The surface that this binder covers, on a DUF309 domain-containing protein from Alicyclobacillaceae, is mostly helical, with aromatic and aliphatic side chains lying among acidic and basic ones. The binder is a helical miniprotein of 63 residues. All structures and binding effects described here are computed estimates that have not been tested by experiment.

Target sequence: MRSSETHLARRASRHEGILTLDERLLAYLHCYNIRRDYFLCHEYGESLWLDSGRPEALKGLIQAAVCLYHLENGNVRGAYPMWLRAKAYMQSIRPVYEQIDIESLLRDTQRVFDHLPRDLFERVVPEQRIALLQLPIVTLRILDSNLAEQVKTMTLPPLHGDEAEGGDRDDAHHLT

Starting binder sequence: MSLVRRLLQDPRQRRAFARIYGRYRAAVGRDPEEADDFFEWLMIITGASAEEVRAFVEELRRR

Predicted complex (target, then binder):
């Protein structure tokens, strides 16, 4: 019965006998592992999170990526609390979520923060200061080889508000 | 200008706000500023502290 009640993987169903996932989760994984674009991980992750009933698992994955975005930009003060929240959200999906090895994600991302001088944790520094530390690279371990291949070779789906649509400032203009 | 507003002047962050804010309003109601998840989303996208985001959200609620 375990195979028939797998959550998102079974909901995303099989195409021609090949396991697949929601395209935005695949896009998140592609941006993380292939592009190393952690802000774009946020875009796809938030899109899926909003359409999926705002599950805490996706909050965890989103923040696990975005903390690295802010870290690479020098905002250690903001990145570390974000990582702590990601860890808390991901506890309930250990050890594996949608074929993603959560144990290695938790271990490897913590190792990145463990390499930081402790005085940085309350600071925002120039991004060059972070680059000079040569921090370890985290790779998400995708446990199913067919999913890993799909992630590697996919074309990213469009996001609303791409260049062809122009910016939609009406909904958020009061924030700027 | 608040710190959160200054951080949101980056074009990528502004486009993300425009895209997600409208969808957020549809998901949680008319005024996202009243949802706890919007508060956390601002911390995620801006990297600002909880105190900075709280002040910004309270500023929005007064408008």
């Amino acid at each position: 019965m375990r195979s028939s009640e797998t959550h998102l993987a079974r909901r995303a169903s099989r195409h021609e006998g090949i396991l697949t996932l929601d395209e935005r989760l695949l896009a998140y994984l592609h941006c993380y592992n292939i592009r190393r674009d952690y802000f774009l991980c946020h875009e796809y992750g938030e899109s899926l999170w909003l359409d999926s009933g705002r599950p805490e698992a996706l909050k965890g994955l989103i923040q696990a990526a975005v903390c690295l975005y802010h870290l690479e930009n020098g905002n250690v003060r903001g990145a570390y609390p974000m990582w702590l929240r990601a860890k808390a959200y991901m506890q309930s999906i250990r050890p594996v979520y949608e074929q993603i090895d959560i144990e290695s994600l938790l271990r490897d991302t913590q190792r990145v923060f463990d390499h930081l001088p402790r005085d940085l944790f309350e600071r925002v520094v120039p991004e060059q200061r972070i680059a000079l530390l040569q921090l370890p690279i985290v790779t998400l371990r995708i446990l199913d080889s067919n999913l890993a291949e799909q992630v590697k070779t996919m074309t990213l789906p469009p996001l609303h508000g791409d260049e062809a649509e122009g910016g939609d400032r009406d909904d958020a203009h009061h924030l700027t | 200008m608040s710190l959160v507003r200054r951080l949101l002047q980056d074009p990528r962050q502004r486009r993300a706000f425009a895209r997600i804010y409208g969808r957020y309003r549809a998901a949680v109601g008319r005024d996202p500023e009243e949802a706890d998840d919007f508060f956390e989303w601002l911390m995620i996208i801006t990297g600002a502290s909880a105190e900075e985001v709280r002040a910004f959200v309270e500023e929005l609620r007064r408008r």

Each candidate carries mutations in the parent sequence, the best binder so far, and replaces it only if predicted to bind better.

As for Arg12His with Glu40Arg, the first candidate ends up with far worse predicted binding. In the parent sequence, Arg12 forms a salt bridge with target Asp37, while Glu40 pairs with target Lys59 and Arg85 and hydrogen-bonds to target Gln63 and Tyr89. The candidate cannot be placed reliably on the target, but an arginine facing two basic residues is a plausible cause.

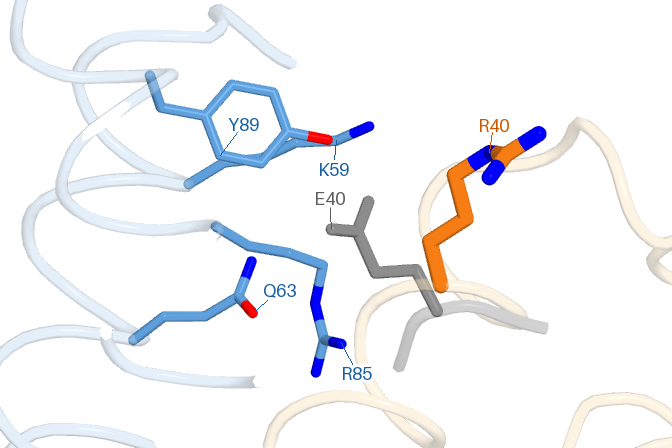
Glu40Arg overlaid on the parent pose near target Lys59, Gln63, Arg85 and Tyr89, with the old side chain gray, the new one orange and target residues blue. The close-ups each come from a single predicted structure, whose polar contacts are dashed; a bond that most other predictions lack is treated as absent in the text.

Glu52Arg with Arg63Lys is predicted to be binding-neutral. Binder position 52 gives up its salt bridge to target Arg77, and position 63 makes no lasting contact with either side chain. That ion pair appears dispensable.

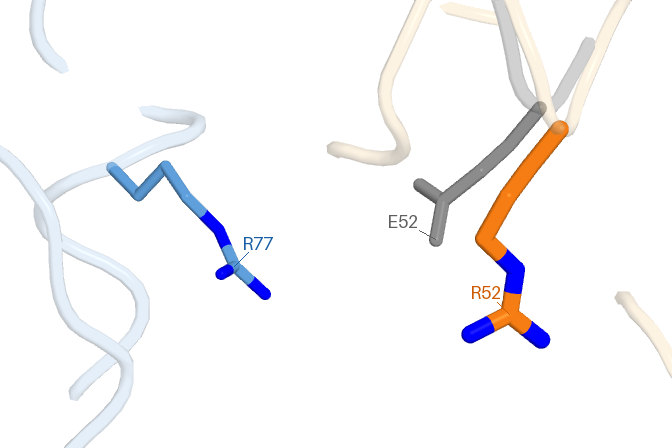
Glu52Arg beside target Arg77.

The next candidate carries Tyr24Val and Gly47Tyr, and is modelled to bind far more weakly than the parent sequence. Valine loses the ring's contacts with target Trp49 and Leu50. In a binder loop, Gly47 makes backbone hydrogen bonds to target His70 and Asn75; tyrosine instead rests against those residues, and the binder shifts. Either mutation could be responsible.

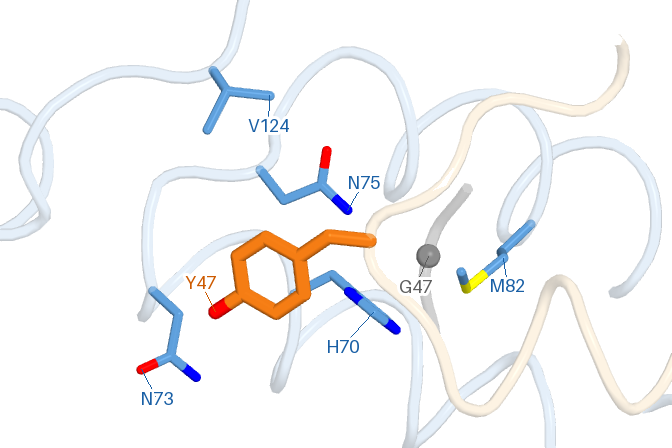
Gly47Tyr among target His70, Asn73, Asn75, Met82 and Val124.

If the binder receives Leu7Tyr and Gln13Arg, it is expected to bind more strongly. Position 13 trades contact with target Phe39 for a hydrogen bond to target Tyr69, which suits arginine's long reach. Tyr7 grazes target Phe39, Tyr69 and His70, where leucine had no stable contact. Their contributions cannot be separated, and both enter the parent sequence.

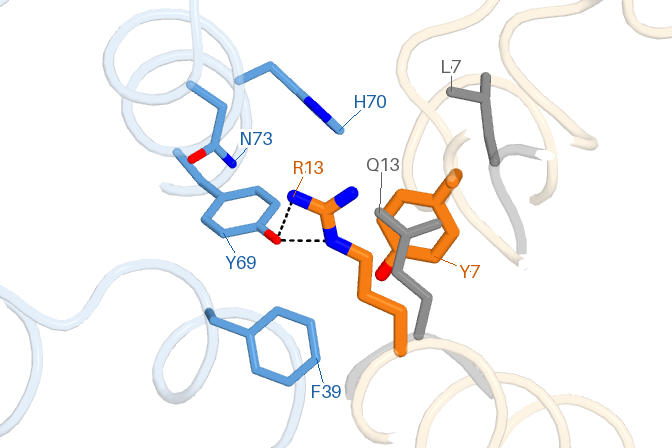
Gln13Arg and Leu7Tyr near target Phe39, Tyr69, His70 and Asn73.

Owing to Gly47Ala and Leu60Gly, the modelled complex weakens. Alanine touches target His70 and Gly78 but lacks glycine's backbone hydrogen bonds, while position 60 loses most of its contact with target Leu175. A glycine there may also loosen the binder's last helix.

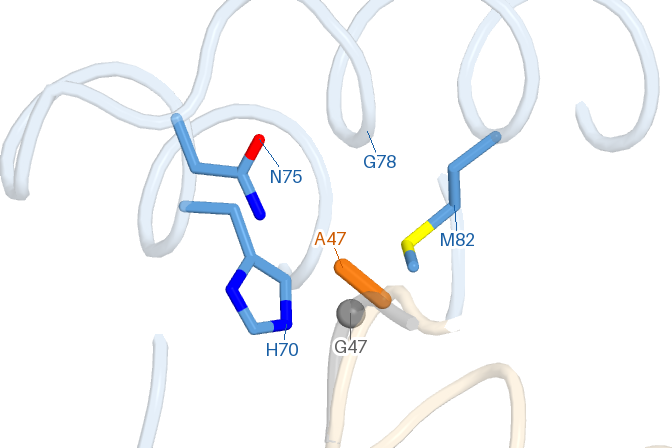
Gly47Ala beside target His70, Asn75, Gly78 and Met82.

As for Arg13Tyr with Glu40Arg, predicted binding ends up far worse. Tyr13 keeps the hydrogen bond to target Tyr69, but Arg40 abandons glutamate's polar network to lie against target Trp49, and the binder moves. Both candidates with this charge reversal fare badly, suggesting that the site needs an acid.

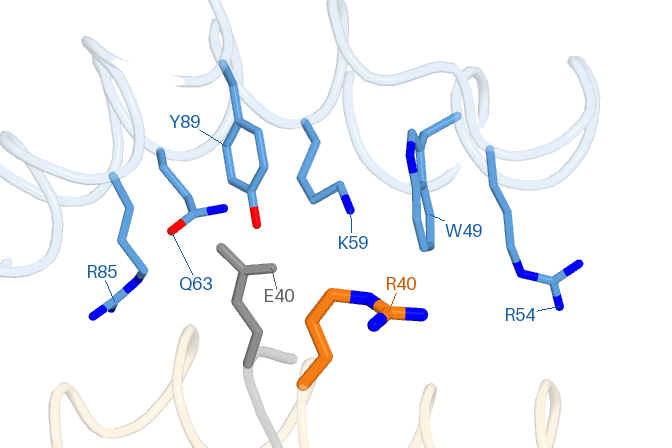
Glu40Arg with target Trp49, Arg54, Lys59, Gln63, Arg85 and Tyr89.

Asp37Asn with Phe56Ala is a large loss for predicted binding. The neutral amide stays against target Trp49 but cannot keep aspartate's salt bridge to target Arg54, and alanine no longer reaches target Leu175. Binder Glu40 also loses several partners, so both electrostatics and packing may suffer.

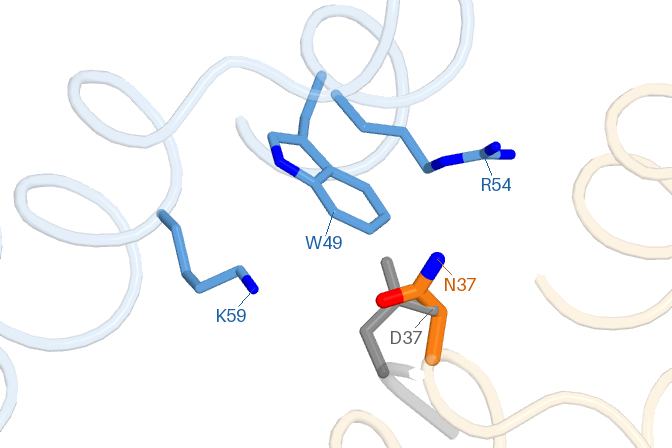
Asp37Asn beside target Trp49, Arg54 and Lys59.

Evaluated alone, Met43Gln gives a candidate computed to bind about as strongly as the parent sequence. Both side chains merely brush target Met82 and Arg85, which probably explains the tolerance. Methionine stays.

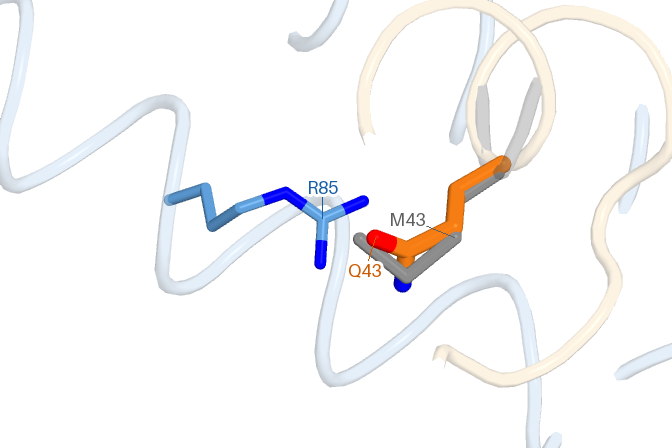
Met43Gln near target Arg85.

If Tyr21His and Arg63Val are introduced, the binder is predicted to bind less strongly. Tyr21 lies against target Asp171, Ala172, His174 and Leu175 and hydrogen-bonds to that histidine; the smaller ring maintains none of these contacts. Arg63 only skims target Thr176 before valine replaces it, making the lost tyrosine the likelier cause.

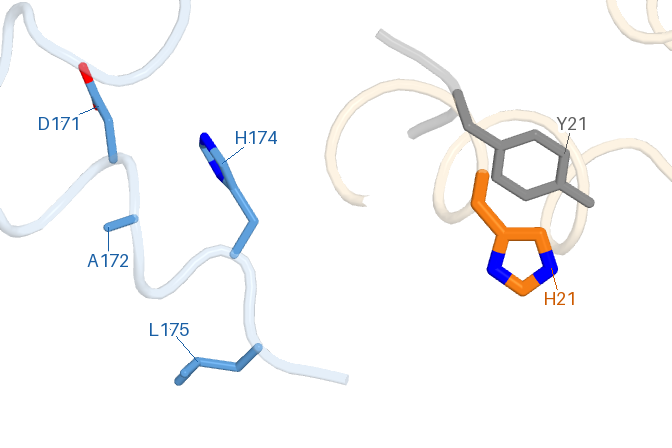
Tyr21His with target Asp171, Ala172, His174 and Leu175.

Owing to Gly47Tyr and Leu60Thr, the complex weakens greatly in the model. Threonine still meets target Leu175. Tyrosine hydrogen-bonds to target His70, but the loop's backbone bonds disappear, and binder Glu40 loses target Gln63 and Arg85. Bulk at position 47 may disturb how the preceding helix sits.

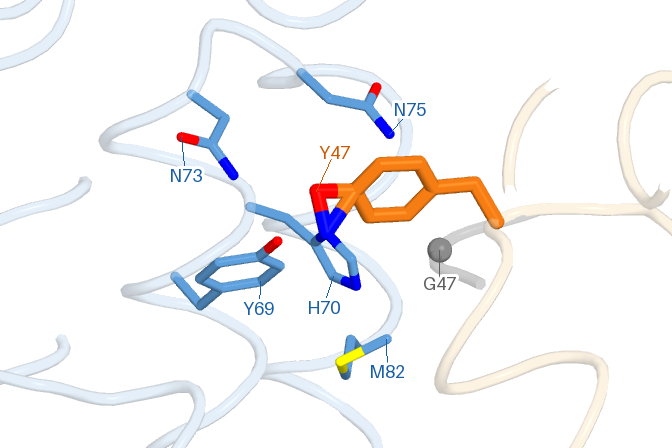
Gly47Tyr with target Tyr69, His70, Asn73, Asn75 and Met82.

As for Ile20Leu with Ile45Val, the binder ends up with better predicted binding. Leu20 extends its contact from target Glu46 to target His42 and Glu43 as well, while the smaller Val45 still touches target His42. Both positions remain hydrophobic, so improved shape matching is a reasonable inference. The pair is carried forward.

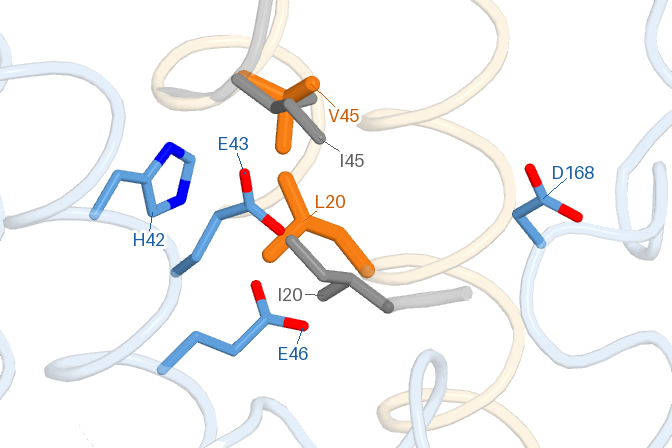
Ile20Leu and Ile45Val near target His42, Glu43, Glu46 and Asp168.

Asp37Thr with Val45Glu is a heavy loss for computed binding. Threonine stays against target Trp49 and Arg54 but forms no salt bridge. Glu45 hydrogen-bonds to target His42 while bringing a negative charge close to target Glu46. Lost attraction and added repulsion may together explain why the binder is displaced.

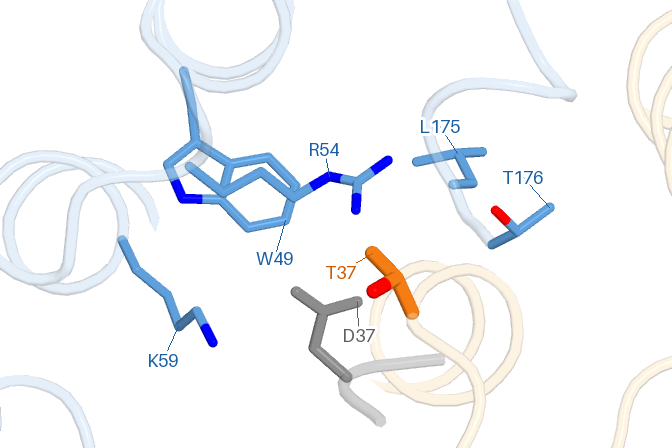
Asp37Thr with target Trp49, Arg54, Lys59, Leu175 and Thr176.

The candidate bearing Leu60His is predicted to bind about as strongly as the parent sequence. Histidine covers target Leu175 as leucine does, so this contact seems to accept a more polar side chain. Leucine is retained.

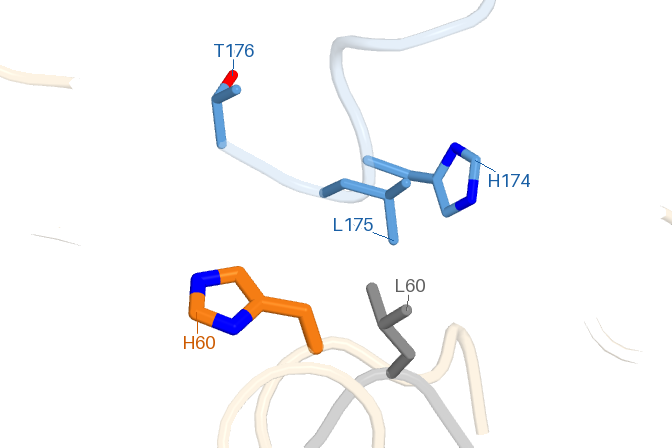
Leu60His beside target His174, Leu175 and Thr176.

If the binder takes Ala27Leu and Asp37Gly, it is expected to bind far less strongly. Despite its size, leucine makes less contact with target Leu50 than alanine does. Glycine loses both the contact with target Trp49 and the salt bridge to target Arg54, and may also destabilize its helix.

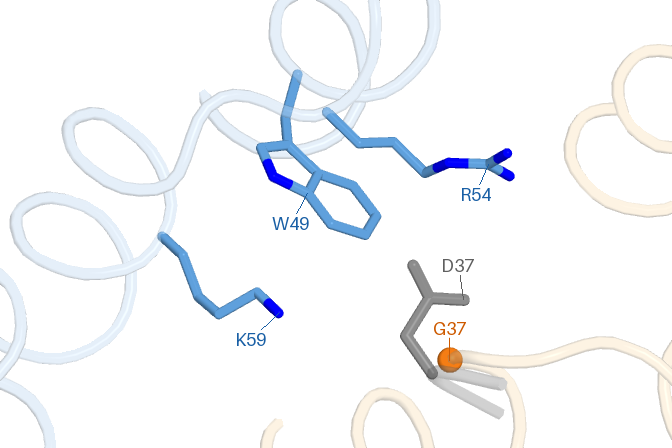
Asp37Gly near target Trp49, Arg54 and Lys59.

Owing to Trp41Met, the modelled complex strengthens. Tryptophan donates a hydrogen bond to target Glu46, whereas methionine nestles against both target Glu46 and Trp49. A flexible chain apparently fits here better than a rigid indole, even at the cost of a hydrogen bond. The gain belongs to this mutation alone, and it joins the parent sequence.

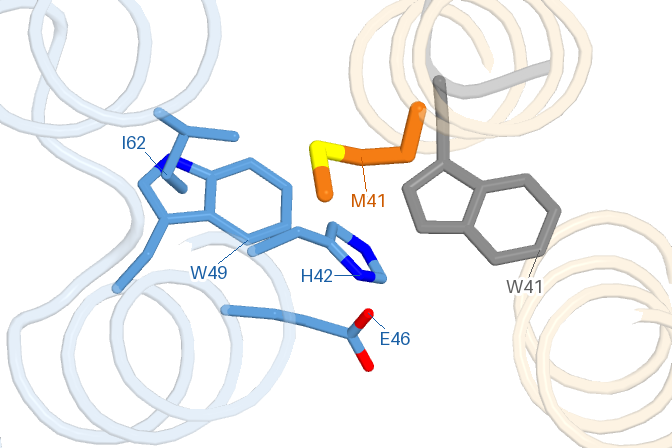
Trp41Met among target His42, Glu46, Trp49 and Ile62.

Asp37Glu with Gly47Pro is a loss for predicted binding. Glutamate preserves the salt bridges that aspartate now makes to target Arg54 and Lys59. Proline presses against target His70, Gly78 and Met82 and keeps the backbone bond to target Asn75, but binder positions 45 and 47 both lose theirs to target His70. The contacts therefore point toward proline.

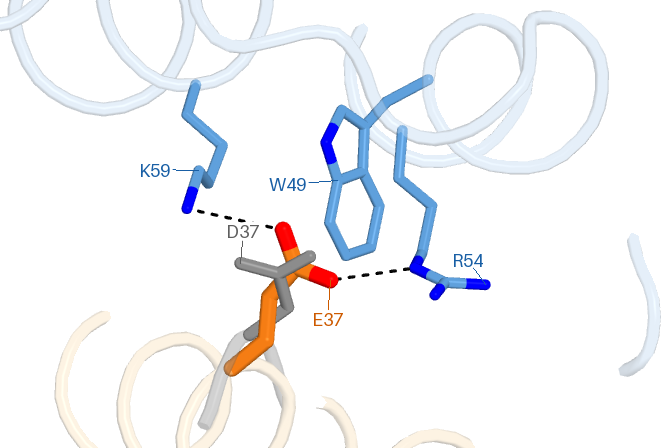
Asp37Glu beside target Trp49, Arg54 and Lys59.

Evaluated together, Arg23Met and Val45Ala give a binder computed to bind far more weakly than the parent sequence. Methionine keeps arginine's contact with target Leu50 and adds target Ser47 and His160. Alanine retains the backbone bond to target His70 but falls short of target His42. That gap may matter, though the contacts do not fully explain so large a loss.

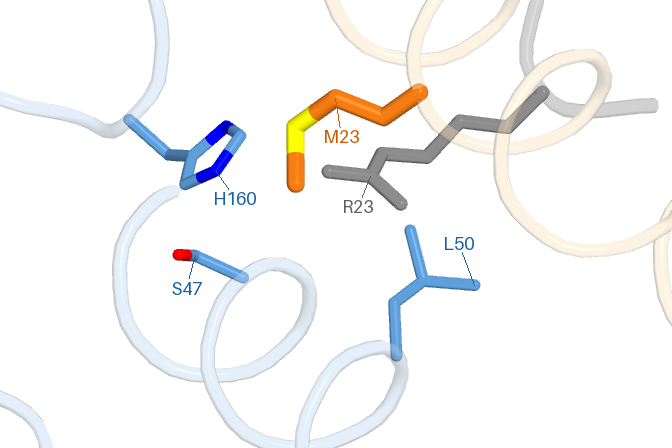
Arg23Met near target Ser47, Leu50 and His160, with the parent binder overlaid on the new pose.

If Thr46Asn and Gly47Glu are introduced, the binder is predicted to hold the target far less strongly. Position 46 is marginal to the interface before and after. Glu47 exchanges the loop's backbone hydrogen bonds for contact with target His70, Gly78 and Met82, probably a poor setting for a carboxylate.

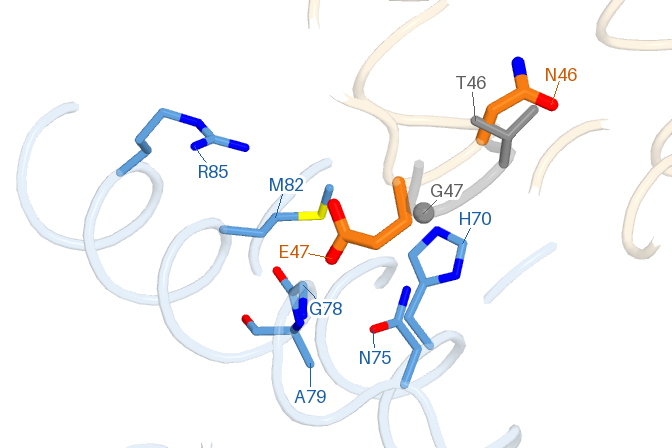
Gly47Glu and Thr46Asn with target His70, Asn75, Gly78, Ala79, Met82 and Arg85.

Owing to Ala16Gln and Gly47Leu, the predicted complex weakens sharply. Glutamine turns faint contacts with target Phe39 and Glu43 into firm ones and hydrogen-bonds to the latter. Leu47 meets target His70, Gly78 and Met82, but again the backbone bonds vanish, and hydrophobic contact seems a poor substitute.

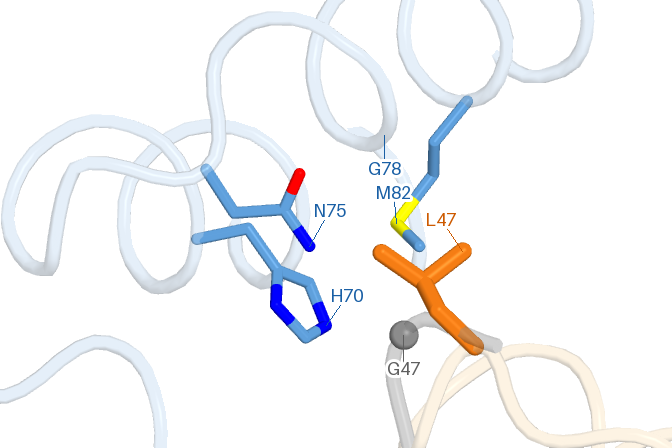
Gly47Leu beside target His70, Asn75, Gly78 and Met82.

The best design overall combines Leu7Tyr, Gln13Arg, Ile20Leu, Trp41Met and Ile45Val. It is predicted to bind far better than the starting binder, through a confidently modelled interface.

Final binder sequence: MSLVRRYLQDPRRRRAFARLYGRYRAAVGRDPEEADDFFEMLMIVTGASAEEVRAFVEELRRR

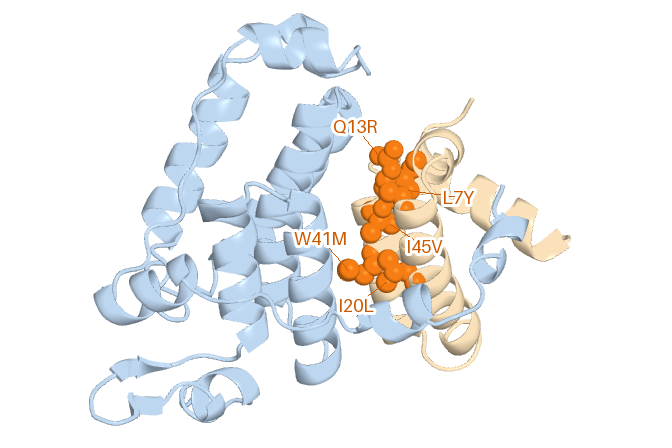
The final complex, with the target pale blue, the binder pale orange and side chains that differ from the start as orange spheres.

The predictions favor an interface centered on the binder's third helix and the loop after it. Acids suit binder positions 37 and 40, facing target Arg54, Lys59 and Arg85. Flexible methionine suits position 41, Ile44 covers target Gln63 and Val66, and position 45 appears to need a hydrophobic side chain large enough to reach target His42. Glycine at binder position 47 lets the backbone bond to target His70 and Asn75; every candidate replacing it fares worse, although each carries a second mutation.

Around this core, the favored binder places Arg13 by target Tyr69, Leu20 against target Glu46, and Phe17 and Leu60 over target Leu175. Binder positions 43, 52 and 60 tolerate some change. The predictions argue against removing or reversing the charges at 37 and 40, putting an acid or alanine at 45, adding any side chain at 47 and, less certainly, shrinking the aromatic residues at 21, 24 and 56.